Scientist: The target is the archaeal large ribosomal subunit protein eL18: MKRTGPTNPELQGLITELRKRGIAHDAALWKRIALDLERPTRQRRVVNLSRISRYSQENDVVVIPGKVLGAGSLSHKLTISAYQFSNGAKEKIEQAGGKVVPLLDLSKDAPKGKTIRIIG

The starting nanobody, numbered sequentially along its chain, is: QVQLVESGGGSVQAGGSLRLSCAASGNIDSIKMMGWFRQAPGKEREGVAALITSDGTTYYADSVKGRFTVSLDNAKNTVYLQMNSLKPEDTALYYCAADPGPIMNWRDQPNAFRYWGQGTQVTVSA

Predicted structure:
């Protein structure tokens, strides 16, 4: 059994809102992301761009339940949504023609017709 | 570099049961989601059931909920679909699929999975 959830009030608020949206809309995506964000801080996902590039396809919406770091490069255009981004990651995503979207914004207006893939 | 081989299809009368198997080989450690899809002639491929490999969480299409069960045998790297109370409407070619990252809108994006089996036919007669 994992011991504790996060104590950061802003992260707790995000988890609560994502869970609420998952329940209200019967949307497994947001329930899964909220679950993954509840992991203890030392277990929370930290993902480099190279891993994102390896496991994604052009024009995917990629959701990271954790932080995206700028190590590596992207080989294709992606919409990436995550709890946190390093400045280097944001720059490289945009340079590849993609964009960064906050998790709450994505939860309100998830794009139709695109594959939504979790990478972590 | 993942290969999927389905088996267990066949003909059965309505009300009967079948169990489909999908054996996975290759770089299977990279796979985070496995599932079953089906396609009847003249219809679009549709998602049937899916499983998150890390914790066993399962998802089902509404049309099969309560009748079908997806499960994973980690020792054999094999995913199963137990199909009970079969109806003629379940007649289709059933595909196993796998993906390195969970695709959470898998029901709306049936062709997004990276790896696919060749399919196994299930025919349910009245």

Colleague: All structures and changes in binding here are computed predictions, with no measurement to confirm them.

Scientist: The first trial puts asparagine in place of Asp99 and histidine in place of Ile103, in the binder's CDR3 loop. Asp99 forms a salt bridge with target Arg117, and Ile103 rests against target Thr115 and Arg117. What happens?

Colleague: The pair ranks far worse than the start and yields no reliable bound pose. Losing the charge opposite Arg117 may contribute, but this trial cannot separate the two swaps.

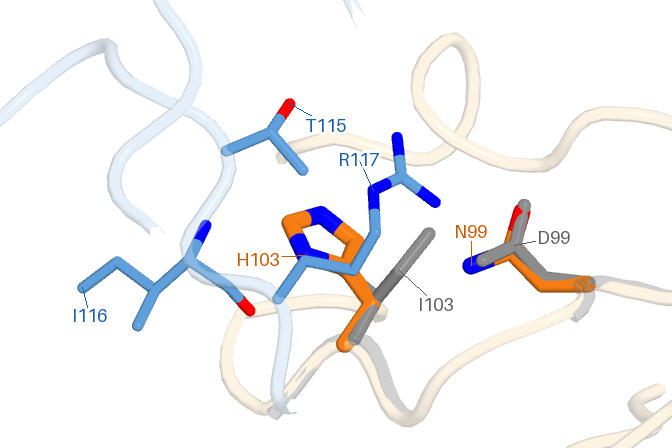
Asparagine in place of Asp99 and histidine in place of Ile103, overlaid on the earlier pose, with old side chains gray, new ones orange and target Thr115, Ile116 and Arg117 blue. The close-ups each come from a single predicted structure, whose polar contacts are dashed; the text follows the consensus of the predictions, so the two can differ.

Scientist: What about lysine in place of Asn105 and threonine in place of Arg114, also in CDR3? Asn105 hydrogen-bonds to the backbone of target Lys114 and Ile116 and leans on Ile116. The binder's Arg114 only grazes target Arg54 and Tyr55.

Colleague: The modelled interface deteriorates sharply, and the nanobody cannot be placed with confidence. Lysine probably cannot reproduce the short amide's backbone bonds, though either swap could be responsible.

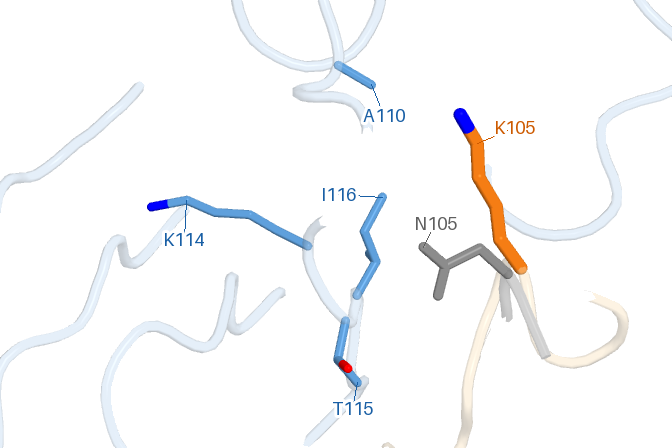
Lysine in place of Asn105, overlaid on the earlier pose near target Lys114, Thr115 and Ile116.

Scientist: In CDR2, Ile52 lies against Arg32, on a target helix. How does aspartate in place of Ile52 fare?

Colleague: It is inferior by the score. Asp52 makes a salt bridge with Arg32, and the backbone of binder Ala112 gains a hydrogen bond to target Arg117, but binder Thr57 loses its bond to Arg32. Since binder Asp55 already pairs with that arginine, another acid may not repay the lost nonpolar contact.

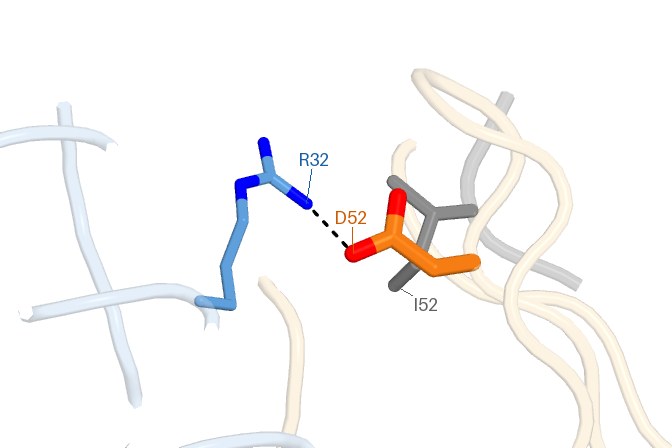
Aspartate in place of Ile52, beside target Arg32.

Scientist: And uncharged asparagine in place of Ile52, against the same arginine?

Colleague: That ranks far worse, with no dependable pose. Both polar replacements do poorly, which suggests that Arg32 is better served here by a hydrophobic surface to lie along.

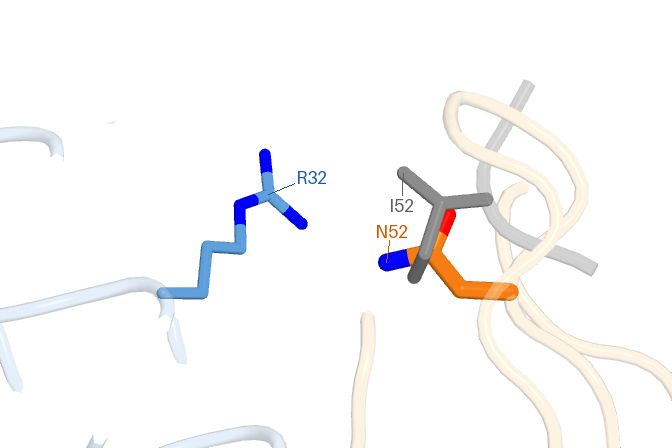
Asparagine in place of Ile52, beside target Arg32.

Scientist: Suppose the only swap is aspartate in place of Asn105, the residue bonded to the backbone of target Lys114 and Ile116.

Colleague: It is predicted to be severely damaging, and the binding arrangement becomes uncertain. Aspartate has nearly the same shape, but it adds a charge and lacks the amide group that donates hydrogen bonds. That donor may be what the target backbone needs.

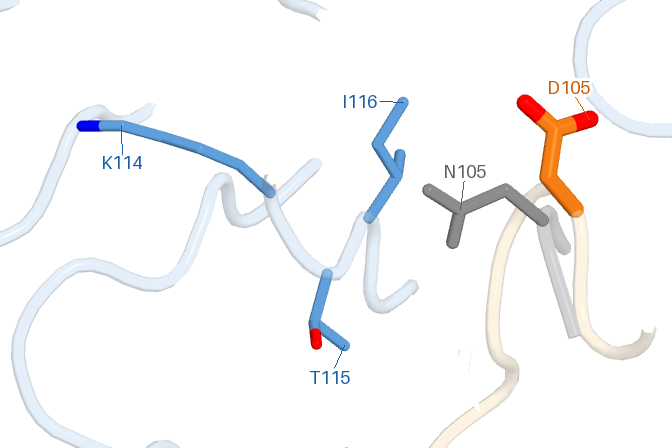
Aspartate in place of Asn105, overlaid on the earlier pose near target Lys114, Thr115 and Ile116.

Scientist: Serine can donate a hydrogen bond. What does serine in place of Asn105 do at that stretch of backbone?

Colleague: The design is far inferior by the score, again without a trustworthy pose. A shorter side chain with one hydroxyl probably cannot span the same backbone groups, so reach seems to matter too.

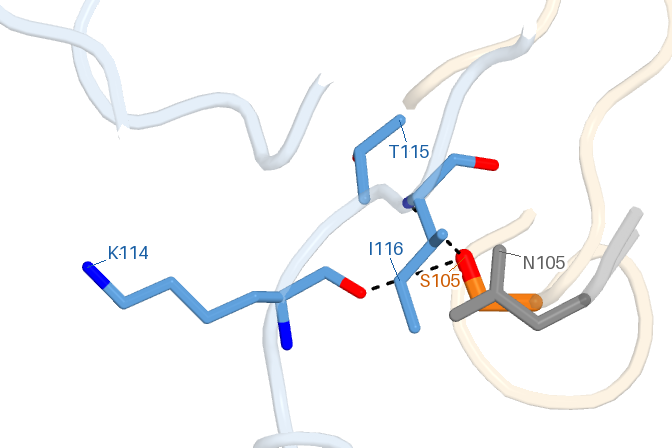
Serine in place of Asn105, with target Lys114, Thr115 and Ile116.

Scientist: Next come threonine in place of Gln109 and tyrosine in place of Arg114, in CDR3. Gln109 sits against target Lys114 and Thr115, while Arg114 brushes target Arg54 and Tyr55.

Colleague: Together they rank far worse, so the starting design remains the current lead. No pose is firm enough to read contacts from, and neither swap can be singled out.

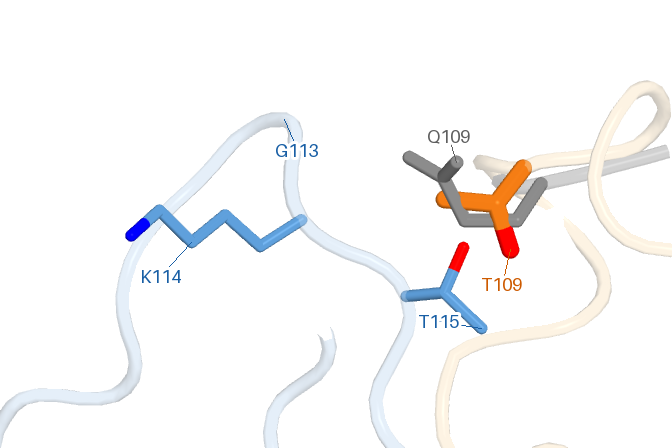
Threonine in place of Gln109, with target Gly113, Lys114 and Thr115.

Scientist: Back in CDR2, Thr57 hydrogen-bonds to target Arg32. What comes of glutamate in place of Thr57?

Colleague: It is predicted to be tolerated, ranking about level with the current lead, and is not kept. Glu57 forms a salt bridge with Arg32. Trading one polar contact for another may add little where the arginine already has an acidic partner.

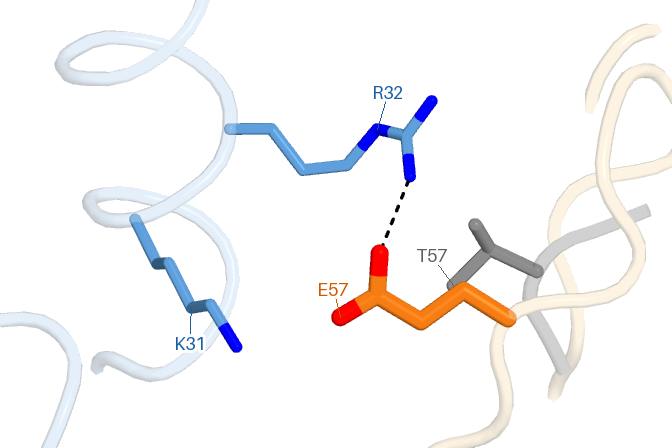
Glutamate in place of Thr57, near target Lys31 and Arg32.

Scientist: Now take isoleucine in place of Pro100 and leucine in place of Pro102, in CDR3. Pro100 contacts target Tyr55. Pro102 lies against Ile118, on a target strand, and their backbones share a hydrogen bond.

Colleague: The modelled interface improves, and this becomes the current lead. Both new residues keep their predecessors' contacts, while binder Ile103 loses its packing against target Thr115. Larger hydrophobic side chains may fit more snugly, or removing the prolines may let the loop settle. The credit belongs to the pair.

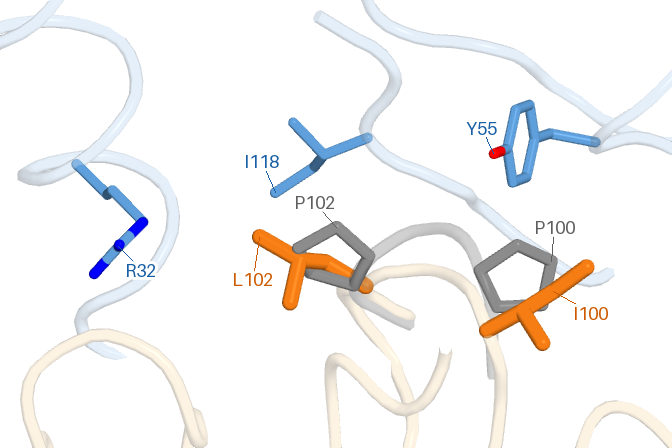
Isoleucine in place of Pro100 and leucine in place of Pro102, with target Arg32, Tyr55 and Ile118.

Scientist: On that lead, what about histidine in place of Ile103 and lysine in place of Gln109? Ile103 now only skims target Leu29, Thr115, Ile116 and Arg117. Gln109 touches target Lys114 and Thr115, hydrogen-bonding to the latter.

Colleague: The combination is predicted to be highly damaging, and no convincing pose emerges. Lysine brings positive charge toward an already basic stretch, and histidine has now appeared in two poor pairs, but neither has been tested alone.

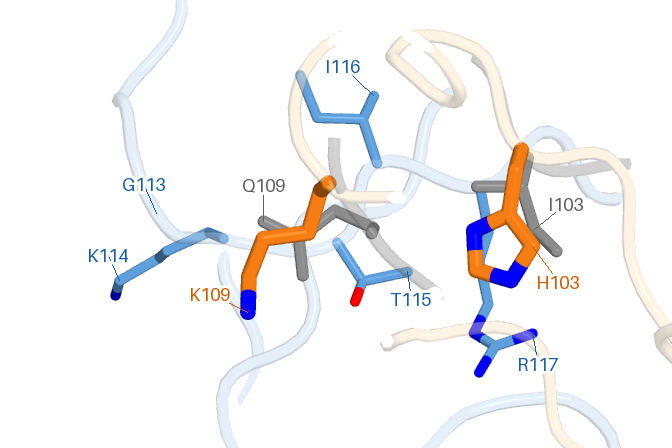
Histidine in place of Ile103 and lysine in place of Gln109, along target Gly113 through Arg117.

Scientist: Asp108 in CDR3 has no lasting contact with the target. How does glutamate in place of Asp108 compare?

Colleague: The ranking is essentially unchanged, so Asp108 stays. The longer acid comes near the negative charge of target Asp26, while binder Arg107 gains contact with that same residue. The two effects may offset each other.

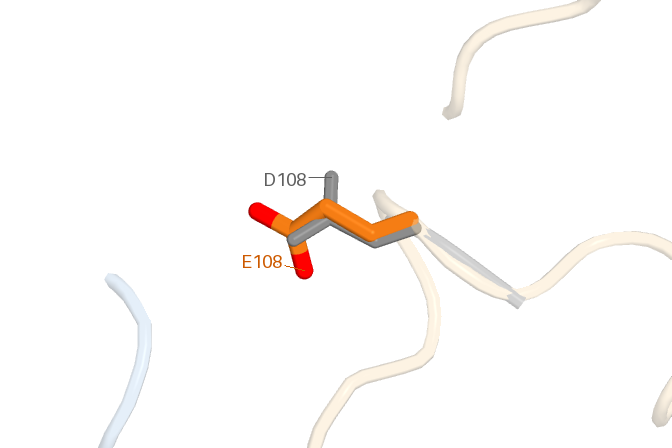
Glutamate in place of Asp108, with no target residue close enough to draw.

Scientist: Binder Ile100 rests on Tyr55, in a target helix. What follows from tyrosine in place of Ile100?

Colleague: This variant is superior by the score and takes over as the current lead. Tyr100 still meets Tyr55, and its ring plausibly offers a broader surface. Elsewhere, binder Ile103 gains packing against target Arg117, and binder Arg114 hydrogen-bonds to the backbone of target Arg54. Binder Tyr59 and Gln109 lose their respective contacts with target Ala28 and Lys114, so the effect may not be purely local.

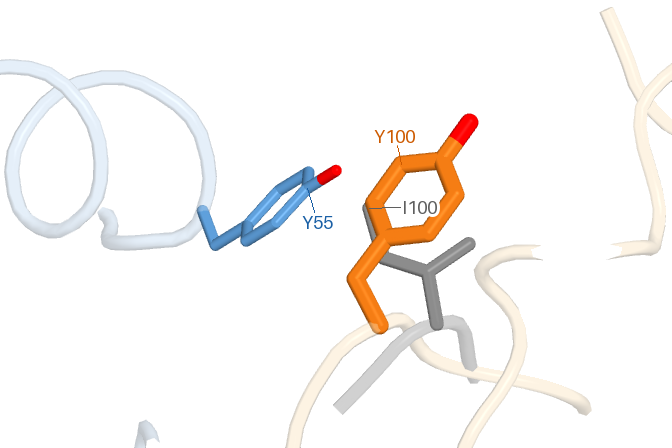
Tyrosine in place of Ile100, beside target Tyr55.

Scientist: Its neighbor Gly101 makes only faint contact with target Arg117 and Ile118. What about threonine in place of Gly101?

Colleague: The swap is predicted to be advantageous and is carried forward. Thr101 fits against target Tyr55 and Arg117 and hydrogen-bonds to the arginine. Binder Tyr59 regains target Ala28, while Ile103 gives up its packing on Arg117. Threonine appears to fill space that glycine leaves empty, offering both a methyl group and a hydroxyl.

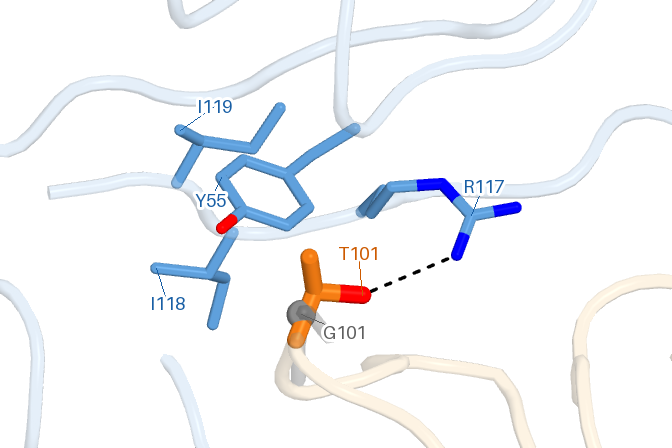
Threonine in place of Gly101, among target Tyr55, Arg117, Ile118 and Ile119.

Scientist: In this lead, binder Arg114 only lightly touches target Arg54 and Tyr55. How does phenylalanine in place of Arg114 do?

Colleague: The modelled interface deteriorates greatly. Phe114 finds no stable target contact, and the salt bridge between binder Arg107 and target Asp26 disappears, as does a close approach of like charges between binder Lys32 and target Arg51. The light contacts of Arg114 do not explain so large a drop. It may help hold the loop in shape.

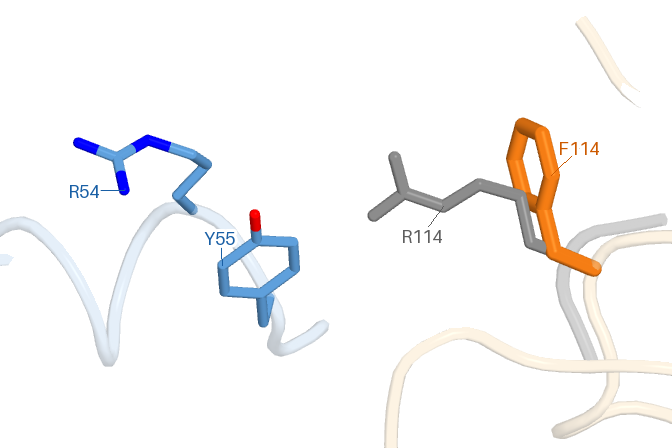
Phenylalanine in place of binder Arg114, near target Arg54 and Tyr55.

Scientist: Consider serine in place of Thr101, which touches target Tyr55 and Arg117 and hydrogen-bonds to the latter.

Colleague: It ranks worse than the current lead. Ser101 keeps both the bond and the packing with Arg117 but no longer reaches Tyr55. That points to a useful role for threonine's methyl group.

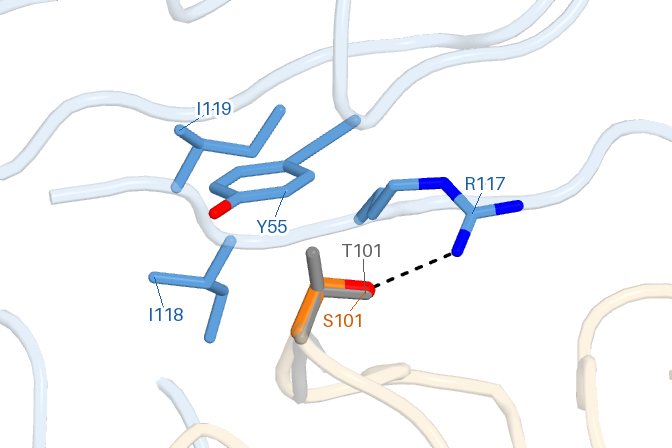
Serine in place of Thr101, among target Tyr55, Arg117, Ile118 and Ile119.

Scientist: Binder Asp99 still has its salt bridge to target Arg117. What is the effect of histidine in place of Asp99?

Colleague: By the score it is inferior, so Asp99 stays. His99 hydrogen-bonds to Arg117, but the salt bridge goes, along with that arginine's packing against binder Thr101 and its bond to the backbone of binder Ala112. The aspartate may position Arg117 for these other partners.

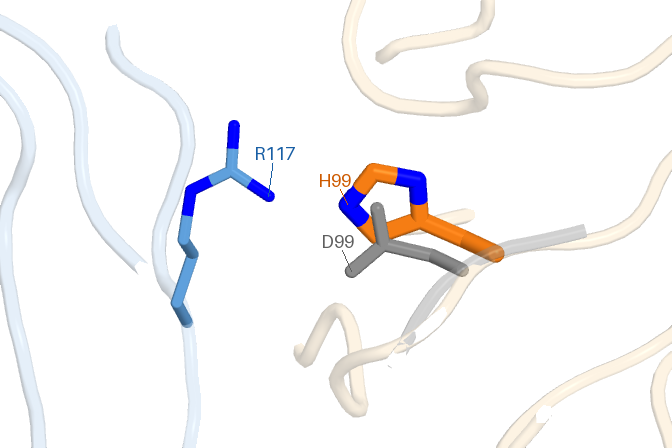
Histidine in place of Asp99, beside target Arg117.

Scientist: And leucine in place of Thr101, where threonine meets target Tyr55 and bonds to Arg117?

Colleague: That is predicted to be damaging, and threonine is retained. Leu101 contacts target Tyr55, Arg117 and Ile119. Binder Met104 also reaches target Ile33, and binder Arg107 hydrogen-bonds to target His25. But leucine has no hydroxyl for Arg117, and the added contacts apparently do not make up for that loss or for its bulk.

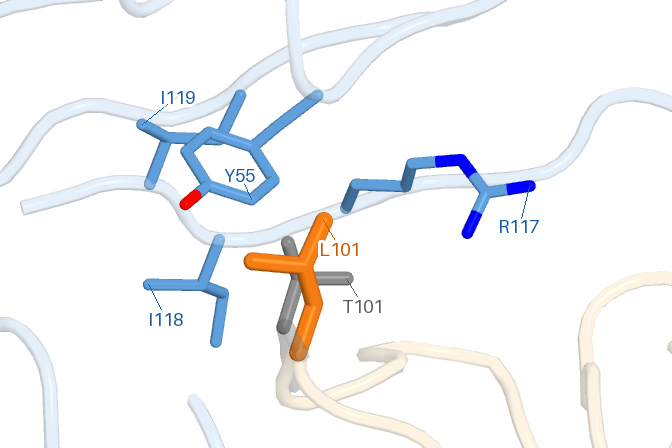
Leucine in place of Thr101, among target Tyr55, Arg117, Ile118 and Ile119.

Scientist: Which design comes out best overall?

Colleague: The one with tyrosine in place of Pro100, threonine in place of Gly101 and leucine in place of Pro102. It ranks far better than the start, and its interface is predicted with confidence. Its sequence is: QVQLVESGGGSVQAGGSLRLSCAASGNIDSIKMMGWFRQAPGKEREGVAALITSDGTTYYADSVKGRFTVSLDNAKNTVYLQMNSLKPEDTALYYCAADYTLIMNWRDQPNAFRYWGQGTQVTVSA

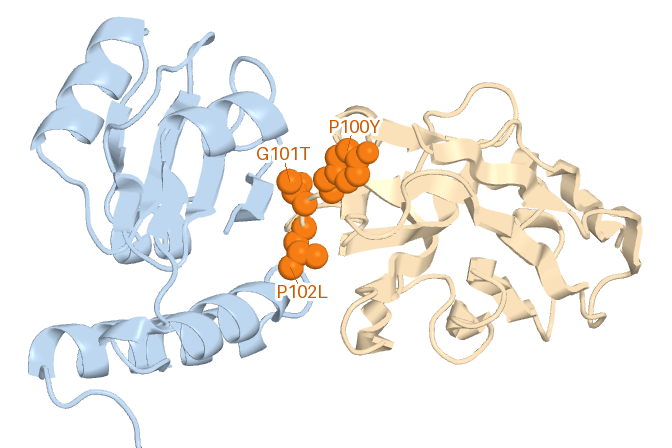
The final complex, with the target pale blue, the binder pale orange and the changed side chains Tyr100, Thr101 and Leu102 as orange spheres.

Scientist: So what does this target want from a binder?

Colleague: The predictions favor a CDR3 that runs along the target's C-terminal strand, with binder Leu102 and Met104 pairing backbone to backbone with target Ile118 and Ile116. Met104, never varied here, also nestles against target Leu29 and Trp30. Around target Tyr55 and Arg117, they favor an acid at binder position 99, an aromatic ring at 100, and threonine at 101, which combines packing with a hydrogen bond. At 105 they favor asparagine, whose amide bonds to the target backbone.

In CDR2, the preferred arrangement surrounds target Arg32 with hydrophobic Ile52, acidic Asp55 and a polar residue at 57, where threonine and glutamate rank alike.

The predictions argue against making position 52 polar, removing the charge at 99, or replacing Asn105 or the binder's Arg114, however slight that arginine's contacts look. The swaps at 103 and 109 fare poorly too, but are tested only in pairs. An added salt bridge or extra contact does not by itself improve predicted binding, because what the old side chain was doing counts as well.